# Shaping an antibody against phosphoheptose isomerase

The starting design is an antibody Fv, a paired heavy and light variable domain, modelled against a bacterial phosphoheptose isomerase. Every structure and change in binding here comes from computation, not experiment.

Starting design: VH: EVHLLESGGNLVQPGGSLRLSCAASGFTVRKDKMSWVRQAPGKGLEWVSGVPSYIEFTDYADAVKGRFTITRDNSKNTLYLQMNSLRAEDTAIYYCAKKDPEYYYNGFDSWGQGTLVTVSS VL: DIQMTQSPSSLSASVGDRVTITCQASQDVFDTLAWYQQKPGKAPELRIYDADKLYTGVPSRFSGSGSGTDFTFTISSLQPEDIATYYCQQGLNTVWTFGPGTKVDIK

Target: MKKRTTIWLIDIDGTVCEDIPNEQAYLFGAAKPLPGALEKVKEFYERGDRVTFFTSRTSEHAEITEAWLKNHGFPFESVCYNKPRINEGEEYHWIDNKSVYSSYLPEGLR

Co-folded model of the target and the binder:
Amino acid sequence: MKKRTTIWLIDIDGTVCEDIPNEQAYLFGAAKPLPGALEKVKEFYERGDRVTFFTSRTSEHAEITEAWLKNHGFPFESVCYNKPRINEGEEYHWIDNKSVYSSYLPEGLR
Amino acid sequence: EVHLLESGGNLVQPGGSLRLSCAASGFTVRKDKMSWVRQAPGKGLEWVSGVPSYIEFTDYADAVKGRFTITRDNSKNTLYLQMNSLRAEDTAIYYCAKKDPEYYYNGFDSWGQGTLVTVSS
Amino acid sequence: DIQMTQSPSSLSASVGDRVTITCQASQDVFDTLAWYQQKPGKAPELRIYDADKLYTGVPSRFSGSGSGTDFTFTISSLQPEDIATYYCQQGLNTVWTFGPGTKVDIK
């Protein structure tokens, strides 16, 4: 049976770095990476998977966001901005005609 | 032990071309942010070009854009700088520098000895 | 590109003196600032990273401070082996620009 290649859609704030709300965008450049997040994303990339970050950050912060990812060594193909912001009591649902798997990681990617 | 060794520096006439090499050991050039930094005789450090870990998103200083090309050859663990249309102001010692993204956030933690490029008529 | 400036361009001080070098960025670079020491004929060496943190093995007489656009590098008691040119460098974007350097001599 042939192994499938995964497309990873990975959140940024609270997932690979400390959780910074959009109202505090002035902190994006100084964000601390979360322990283990880099190693995990590198593992995905090295086994041949594709990596895209999918963030509620707005595209006006694209330059500083992508510089931060590159400077901290995260491999990726692209960043998708303007993911709808989630408020208390809300959750994302993904509906697609292709298979979808999702993970809820309140402590970030490990 | 991390080691970076530049080579390929030479005397060349204006308009000429040259390719610099940076042979790396003790780490994998694919996994680290790699950069070229130059220093004209008696002058300060000037960042020239860089490539982040894993991905080939290359970037260049304005002064060299369109003339220089950074590449890395992961199979040879070597970083290259192809320099075309050389000018007198490109005369400098060219350093290879790297950053391990896991240990240091925003500084070059290892440098080579440099290789001298002289562009004169 | 983010422009970096340094003051002074050169200085002379006696052994034991406190030496202060300043660096300014053309825009907010947060704490993404490094300081390098370059001795004559040698490659630069990292001394301070993230504005105020000592790189491994760096003597405690070296320190850094600041954030945003204004940064300071200090040698609390200048030693003969500290003769060098010192450079600041911002690391906010992918183009890591350097300051013009400050030459430190003993006299």
């Amino acid at each position: 049976m042939k192994k499938r290649t995964t497309i990873w859609l990975i959140d940024i704030d609270g997932t690979v770095c400390e959780d910074i709300p959009n109202e505090q965008a002035y902190l994006f450049g100084a964000a601390k990476p979360l322990p283990g997040a880099l190693e995990k994303v590198k593992e995905f990339y090295e086994r041949g998977d594709r990596v895209t970050f999918f963030t509620s950050r707005t595209s006006e912060h694209a330059e500083i966001t992508e510089a931060w990812l590159k400077n901290h060594g995260f491999p990726f193909e692209s960043v998708c901005y303007n993911k709808p912001r989630i408020n208390e009591g809300e959750e994302y649902h993904w509906i697609d005609n292709k298979s979808v798997y999702s993970s809820y990681l309140p402590e970030g990617l490990r | 032990e991390v080691h970076l060794l530049e080579s390929g520096g030479n005397l060349v006439q204006p308009g000429g071309s040259l390719r610099l090499s940076c042979a790396a050991s003790g780490f994998t050039v694919r996994k680290d942010k790699m950069s070229w930094v130059r220093q004209a005789p008696g002058k300060g450090l000037e960042w020239v070009s860089g490539v982040p870990s894993y991905i080939e998103f290359t970037d260049y200083a304005d002064a060299v854009k369109g003339r220089f090309t950074i590449t890395r050859d992961n199979s040879k663990n070597t970083l290259y700088l192809q320099m075309n249309s050389l000018r007198a102001e490109d005369t400098a010692i060219y350093y290879c520098a790297k950053k391990d993204p896991e240990y240091y956030y925003n500084g070059f933690d290892s440098w080579g000895q440099g290789t001298l490029v002289t562009v004169s008529s | 590109d983010i422009q970096m400036t340094q003051s002074p361009s050169s200085l002379s001080a006696s052994v034991g003196d406190r030496v202060t070098i300043t660096c300014q960025a053309s825009q907010d670079v947060f704490d993404t600032l490094a300081w390098y020491q370059q001795k004559p004929g040698k490659a630069p060496e990292l001394r301070i990273y993230d504005a105020d943190k000592l790189y491994t093995g760096v003597p405690s007489r070296f320190s850094g401070s600041g954030s945003g656009t204004d940064f300071t590098f200090t040698i609390s008691s200048l030693q003969p082996e500290d003769i060098a040119t010192y450079y600041c460098q911002q690391g906010l974007n992918t183009v890591w620009t350097f300051g013009p350097g400050t030459k430190v001599d003993i006299k």

H: and L: mark the antibody's heavy and light chains, and unprefixed residues belong to the target. Numbering is sequential along each chain.

In CDR-H2, H:Y54 and H:I55 cover the surface around Y45 and P75, while H:P52 and H:F57 lean on K70. H:E102 forms a salt bridge with K42. CDR-L3 hydrogen-bonds to N71 through its backbone and L:W96, and L:F30 of CDR-L1 rests on Y26, L27, G29, A30 and I64.

## Round 1

Problem: H:S53 in CDR-H2 only grazes G73. Would H:S53P be predicted to loosen the antibody's grip?

Solution: Yes, its grip loosens, and the model cannot place the variant reliably. A second proline directly after H:P52 may over-constrain the loop.

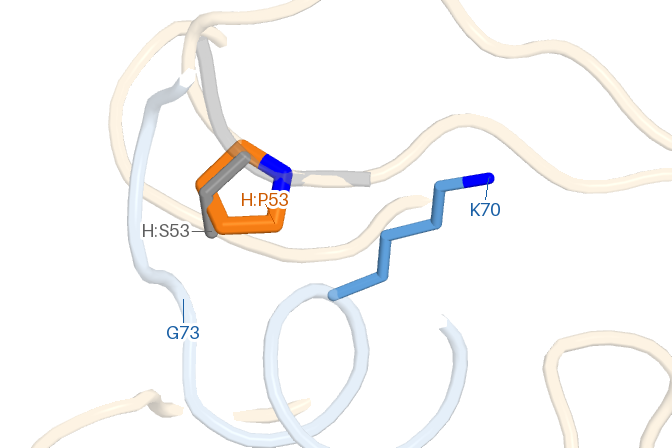
H:S53P is laid onto the earlier pose near K70 and G73, with the old side chain gray, the new one orange and target residues blue. Throughout, dashed lines are the polar contacts of just the one model drawn; some don't hold up in repeat predictions, and the text doesn't count them.

## Round 2

Problem: H:F57 packs against K70, L:L92 against G29 and I64, and L:W96 against N71. Both light-chain residues also hydrogen-bond to N71. Can a variant with H:F57W, L:L92R and L:W96K out-bind the best design so far in the model?

Solution: No, it falls short, with no dependable pose. Trading two hydrophobic CDR-L3 side chains for positive charges near K70 could be costly, though no swap is tested alone.

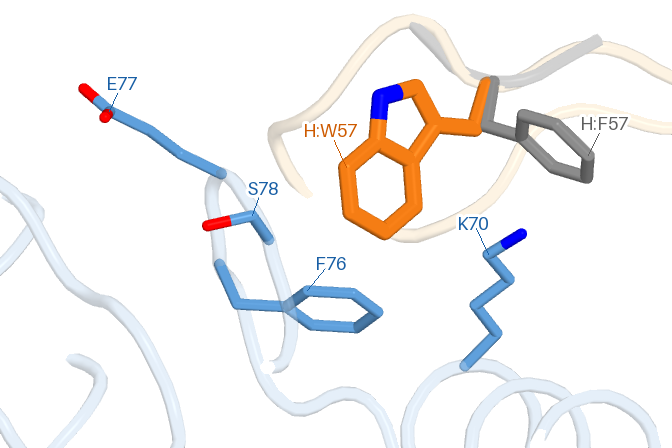
H:F57W is overlaid on the earlier pose beside K70, F76, E77 and S78.

## Round 3

Problem: In CDR-H2, H:P52 touches K70, H:I55 covers Y45, P75 and F76, and H:E56 has no lasting contact. In the model, do H:P52A, H:I55G and H:E56D tighten or loosen the complex?

Solution: They loosen it, leaving its geometry uncertain. Losing proline and adding glycine may make the loop floppier while removing hydrophobic surface.

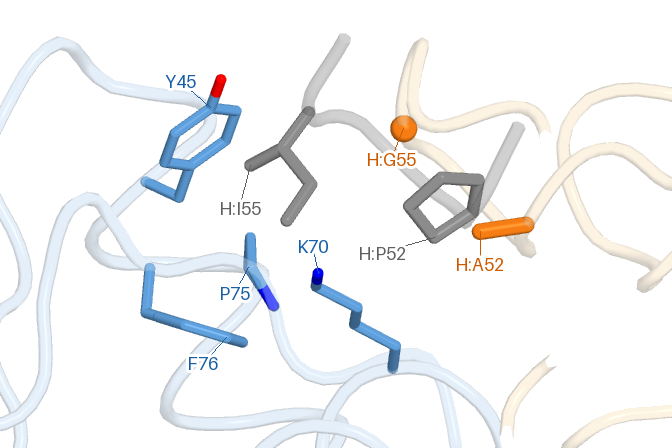
H:I55G and H:P52A appear with Y45, K70, P75 and F76.

## Round 4

Problem: H:R30 in CDR-H1 brushes Y45 and E46, while L:W96 packs against and hydrogen-bonds to N71. Is the predicted effect of H:R30L with L:W96H on affinity enhancing, neutral or detrimental?

Solution: Detrimental, and no clear binding mode emerges. Histidine can hydrogen-bond but offers less packing surface than tryptophan. Removing a positive charge near E46 may also contribute.

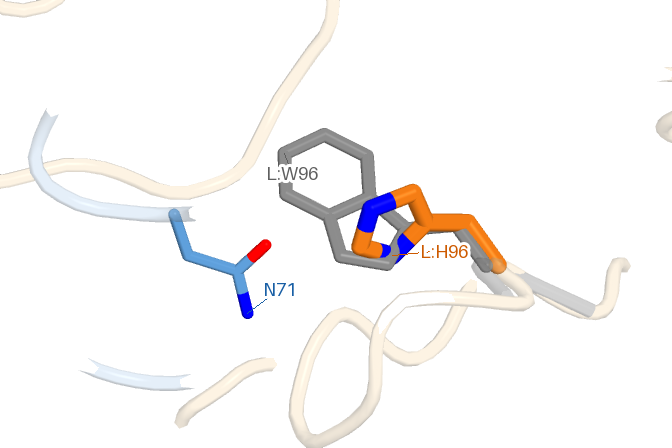
L:W96H is shown next to N71.

## Round 5

Problem: H:P52 lies against K70. Can H:P52E be regarded as beneficial for modelled engagement of the target?

Solution: No, it is detrimental, and the pose becomes unreliable. Glutamate could in principle pair with lysine, but the proline ring may matter more, by holding CDR-H2 in shape.

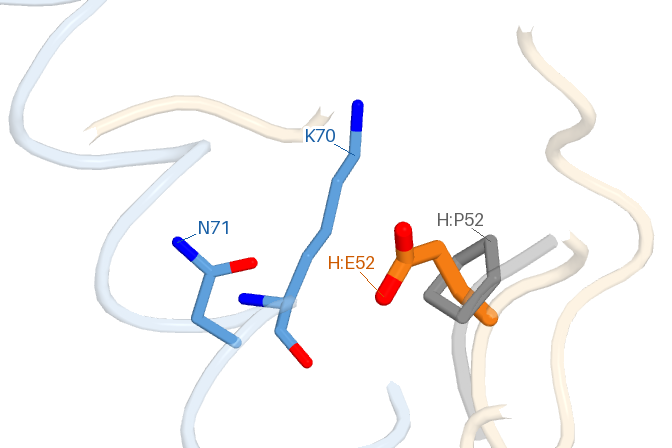
H:P52E is shown near K70 and N71.

## Round 6

Problem: H:I55 sits on Y45, P75 and F76. H:P101 in CDR-H3 skims L38, H72 and G73, and L:D31 skims A30. What would you expect H:I55F, H:P101E and L:D31G to do to binding strength?

Solution: Probably weaken it. The model finds no convincing placement. Phenylalanine might crowd its patch, and the other swaps could relax their loops.

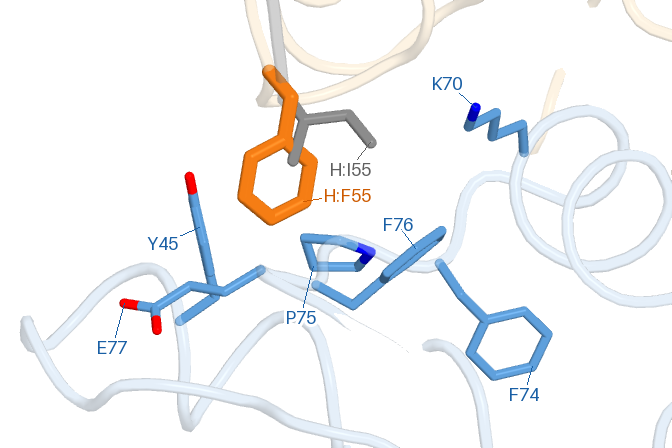
H:I55F is superimposed on the earlier pose among Y45, K70, P75 and F76.

## Round 7

Problem: H:R30 lightly touches Y45 and E46, H:P52 meets K70, and H:I55 contacts Y45, P75 and F76. With H:R30Y, H:P52Y and H:I55D, would the antibody be expected to lose grip?

Solution: Yes, its predicted grip loosens, and where it sits is unclear. Aspartate is a poor chemical match for a hydrophobic patch, although losing the proline could also account for the result.

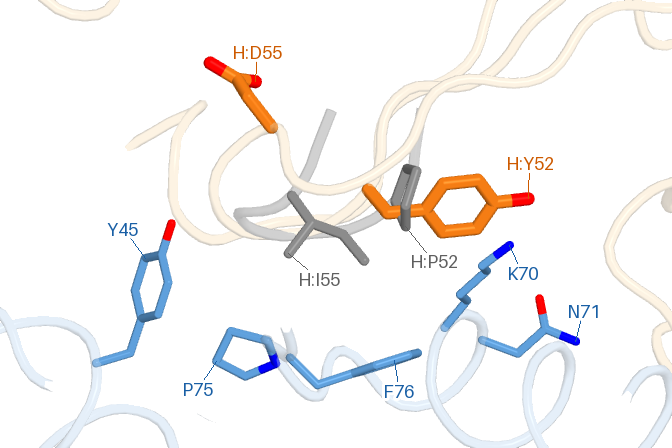
H:I55D and H:P52Y are drawn with Y45, K70, N71, P75 and F76.

## Round 8

Problem: L:F30 spreads across Y26, L27, G29, A30 and I64. Is L:F30I predicted to out-bind the best design so far?

Solution: Yes, it is, and the swap is carried forward. Isoleucine keeps only L27, G29 and A30, but L:T32 now packs against A30 and L:D50 forms a salt bridge with K32. H:I55 loses P75, and L:L92 loses its backbone hydrogen bond to N71. The more compact side chain may let the light chain settle closer to this target loop.

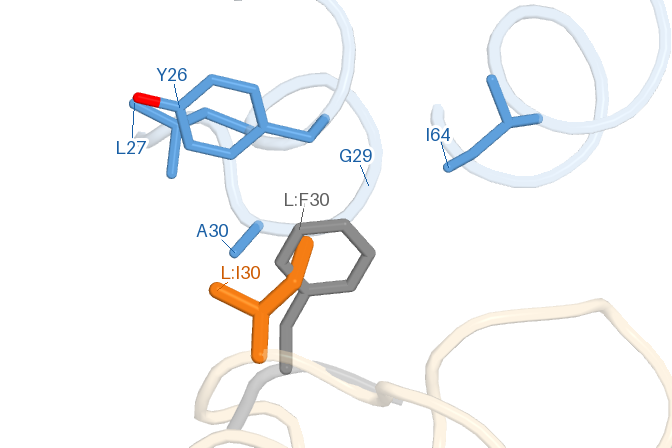
L:F30I is shown against Y26, L27, G29, A30 and I64.

## Round 9

Problem: H:Y54 packs against K42, Y45, E46 and P75 and hydrogen-bonds to E46. H:F57 now touches K70 and F76, and L:I30 touches L27, G29 and A30. Do H:Y54Q, H:F57W and L:I30L tighten or loosen the modelled complex?

Solution: They loosen it greatly, and no trustworthy pose remains. Glutamine probably cannot replace the broad tyrosine ring, but the other swaps may share responsibility.

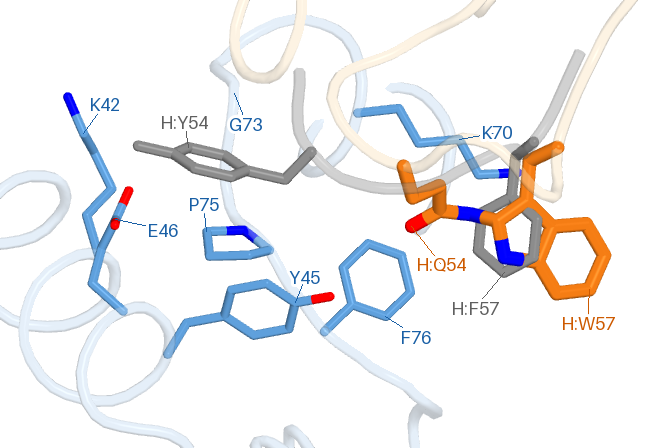
H:Y54Q and H:F57W are laid onto the earlier pose near K42, Y45, E46, K70, P75 and F76.

## Round 10

Problem: H:K31 in CDR-H1 just reaches E46, L:I30 rests on L27, G29 and A30, and L:W96 engages N71. Classify the predicted effect of H:K31N, L:I30G and L:W96S on affinity: enhancing, neutral or detrimental?

Solution: Strongly detrimental, with the placement left in doubt. Glycine and serine strip away hydrophobic bulk at two separate light-chain contacts, a plausible cause.

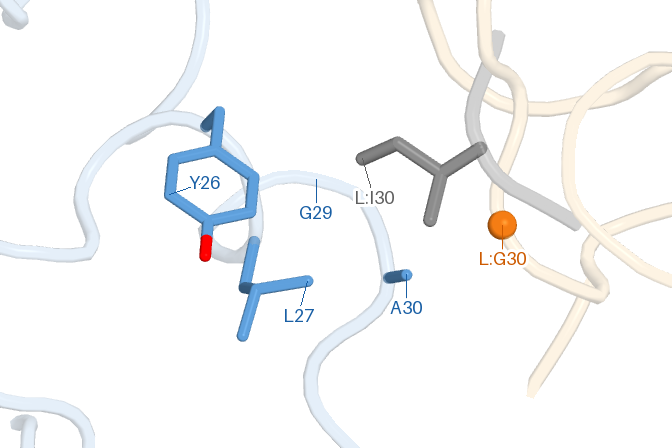
L:I30G appears beside Y26, L27, G29 and A30.

## Round 11

Problem: H:N106 in CDR-H3 barely reaches N71 and H72, while L:N93 in CDR-L3 hydrogen-bonds to N71 through its backbone. Can H:N106L with L:N93L be regarded as beneficial for predicted binding?

Solution: Yes, the pair is beneficial, and both swaps are kept. H:L106 packs against N71 and H72. L:L93 retains the backbone bond and adds packing on E63, I64 and A67, although H:K99 loses a hydrogen bond to the backbone of N71. The leucines likely cover helix surface that the asparagines left unused.

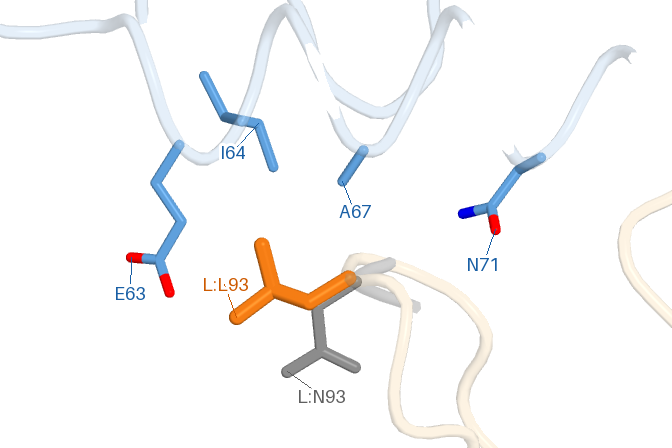
L:N93L is drawn with E63, I64, A67 and N71.

## Round 12

Problem: H:P52 contacts K70, and L:I30 contacts L27, G29 and A30. L:L93 lies along E63, I64 and A67, with its backbone bonded to N71. What would you expect H:P52A, L:I30V and L:L93N to do to binding strength?

Solution: Probably weaken it. Alanine still touches K70, but valine misses G29, and asparagine keeps only the backbone bond. H:S53 trades packing on G73 for a hydrogen bond to its backbone, and H:E102 is no longer close to the like-charged E39. The lost packing seems to outweigh these gains.

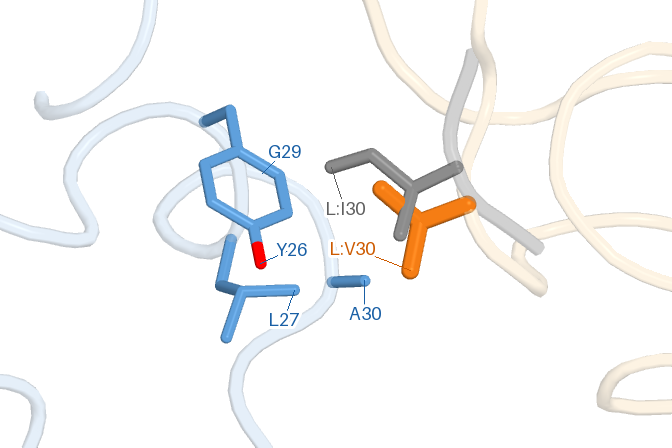
L:I30V is shown near Y26, L27, G29 and A30.

## Round 13

Problem: H:P52 still packs against K70. Would H:P52I cost the antibody grip in the model?

Solution: Yes, its grip loosens. Isoleucine also packs against K70, so the contacts do not explain the loss. As with glutamate, the missing backbone restraint is a possible reason.

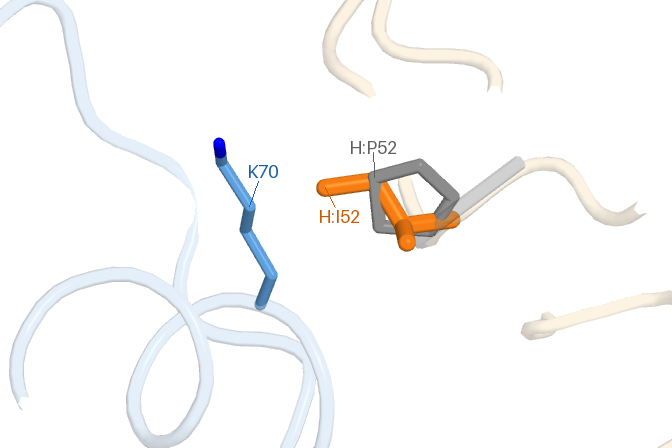
H:P52I is shown beside K70.

## Round 14

Problem: H:F57 leans on K70, L:T32 touches A30, and the backbone of L:G91 hydrogen-bonds to N71. Can a variant with H:F57S, L:T32V and L:G91N out-bind the best design so far in the model?

Solution: Yes, it can, and all three swaps are adopted. Serine still packs against K70 and adds a hydrogen bond, while the other two positions keep their contacts. H:K31 gains a salt bridge with E46, though L:D31 loses one with K32 and L:L93 slips off I64 and A67. A small hydroxyl may suit the lysine better than a ring does, but no swap can be credited alone.

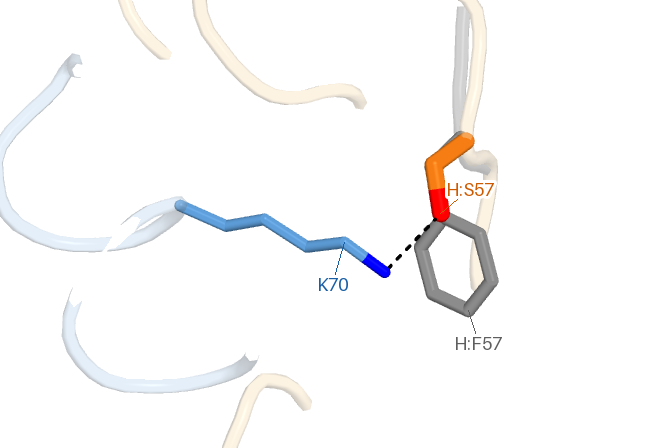
H:F57S is drawn next to K70.

## Round 15

Problem: H:S53 now packs against G73, and L:I30 against L27, G29 and A30. Do H:S53D and L:I30L tighten or loosen the computed complex?

Solution: They loosen it sharply, and the model settles on no firm pose. Aspartate may be hard to bury against G73, or leucine's different branching may fit poorly.

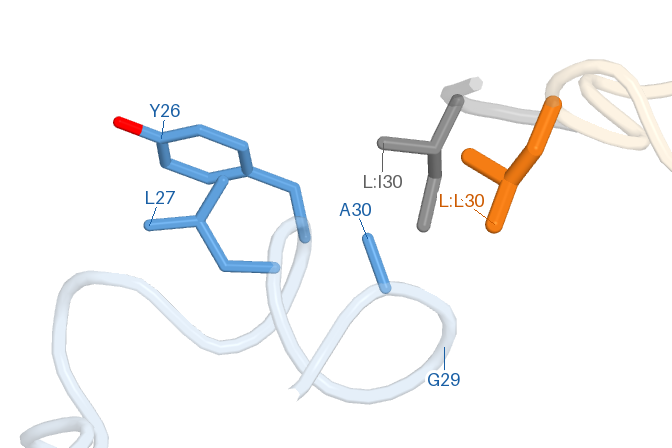
L:I30L appears with Y26, L27, G29 and A30.

## Round 16

Problem: H:K33 in CDR-H1 makes only glancing contact with N71. Is the predicted effect of H:K33L on affinity enhancing, neutral or detrimental?

Solution: Strongly detrimental. Leucine merely grazes K70 and N71, but its neighbours shift. H:K31 loses its salt bridge and H:Y54 its hydrogen bond to E46, while H:R30 gains a salt bridge there. H:I55 moves from K70 toward Y45 and P75. The lysine may help position the heavy-chain loops, though these exchanges do not clearly explain so large a loss.

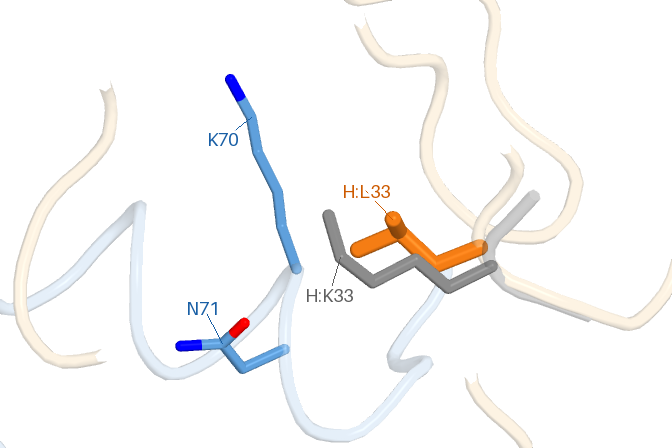
H:K33L is shown near K70 and N71.

## The best design

The round 14 design is the best overall, with a confidently modelled interface and predicted binding far better than at the start. It carries H:F57S, H:N106L, L:F30I, L:T32V, L:G91N and L:N93L.

Final design: VH: EVHLLESGGNLVQPGGSLRLSCAASGFTVRKDKMSWVRQAPGKGLEWVSGVPSYIESTDYADAVKGRFTITRDNSKNTLYLQMNSLRAEDTAIYYCAKKDPEYYYLGFDSWGQGTLVTVSS VL: DIQMTQSPSSLSASVGDRVTITCQASQDVIDVLAWYQQKPGKAPELRIYDADKLYTGVPSRFSGSGSGTDFTFTISSLQPEDIATYYCQQNLLTVWTFGPGTKVDIK

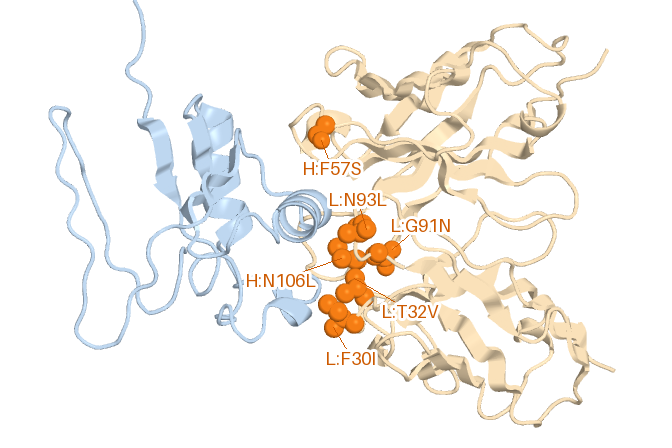
The final complex shows the target in pale blue, the antibody in pale orange and the changed side chains as orange spheres.

## What this target wants

The predictions favor a binder that surrounds K70 and N71. N71 takes hydrogen bonds from the CDR-L3 backbone and L:W96, with leucine packing from H:106. K70 accepts a small hydroxyl at H:57, alongside H:P52, H:I55 and L:T94. L:L92 and L:L93 cover I64 and E63 nearby.

On one flank, the favored design sets tyrosine at H:54 against K42, Y45, E46 and P75, and isoleucine at H:55 against F76. On the other, the surface at L27, G29 and A30 suits compact, branched hydrophobic residues, especially isoleucine at L:30. Salt bridges from H:K31 to E46 and from L:D50 to K32 complete the interface.

The predictions argue against replacing H:P52, putting proline at H:53 or putting leucine at H:33, each of which loses on its own. Replacing H:Y54, H:I55, L:I30 or L:W96 also looks risky, though that evidence comes only from combined swaps.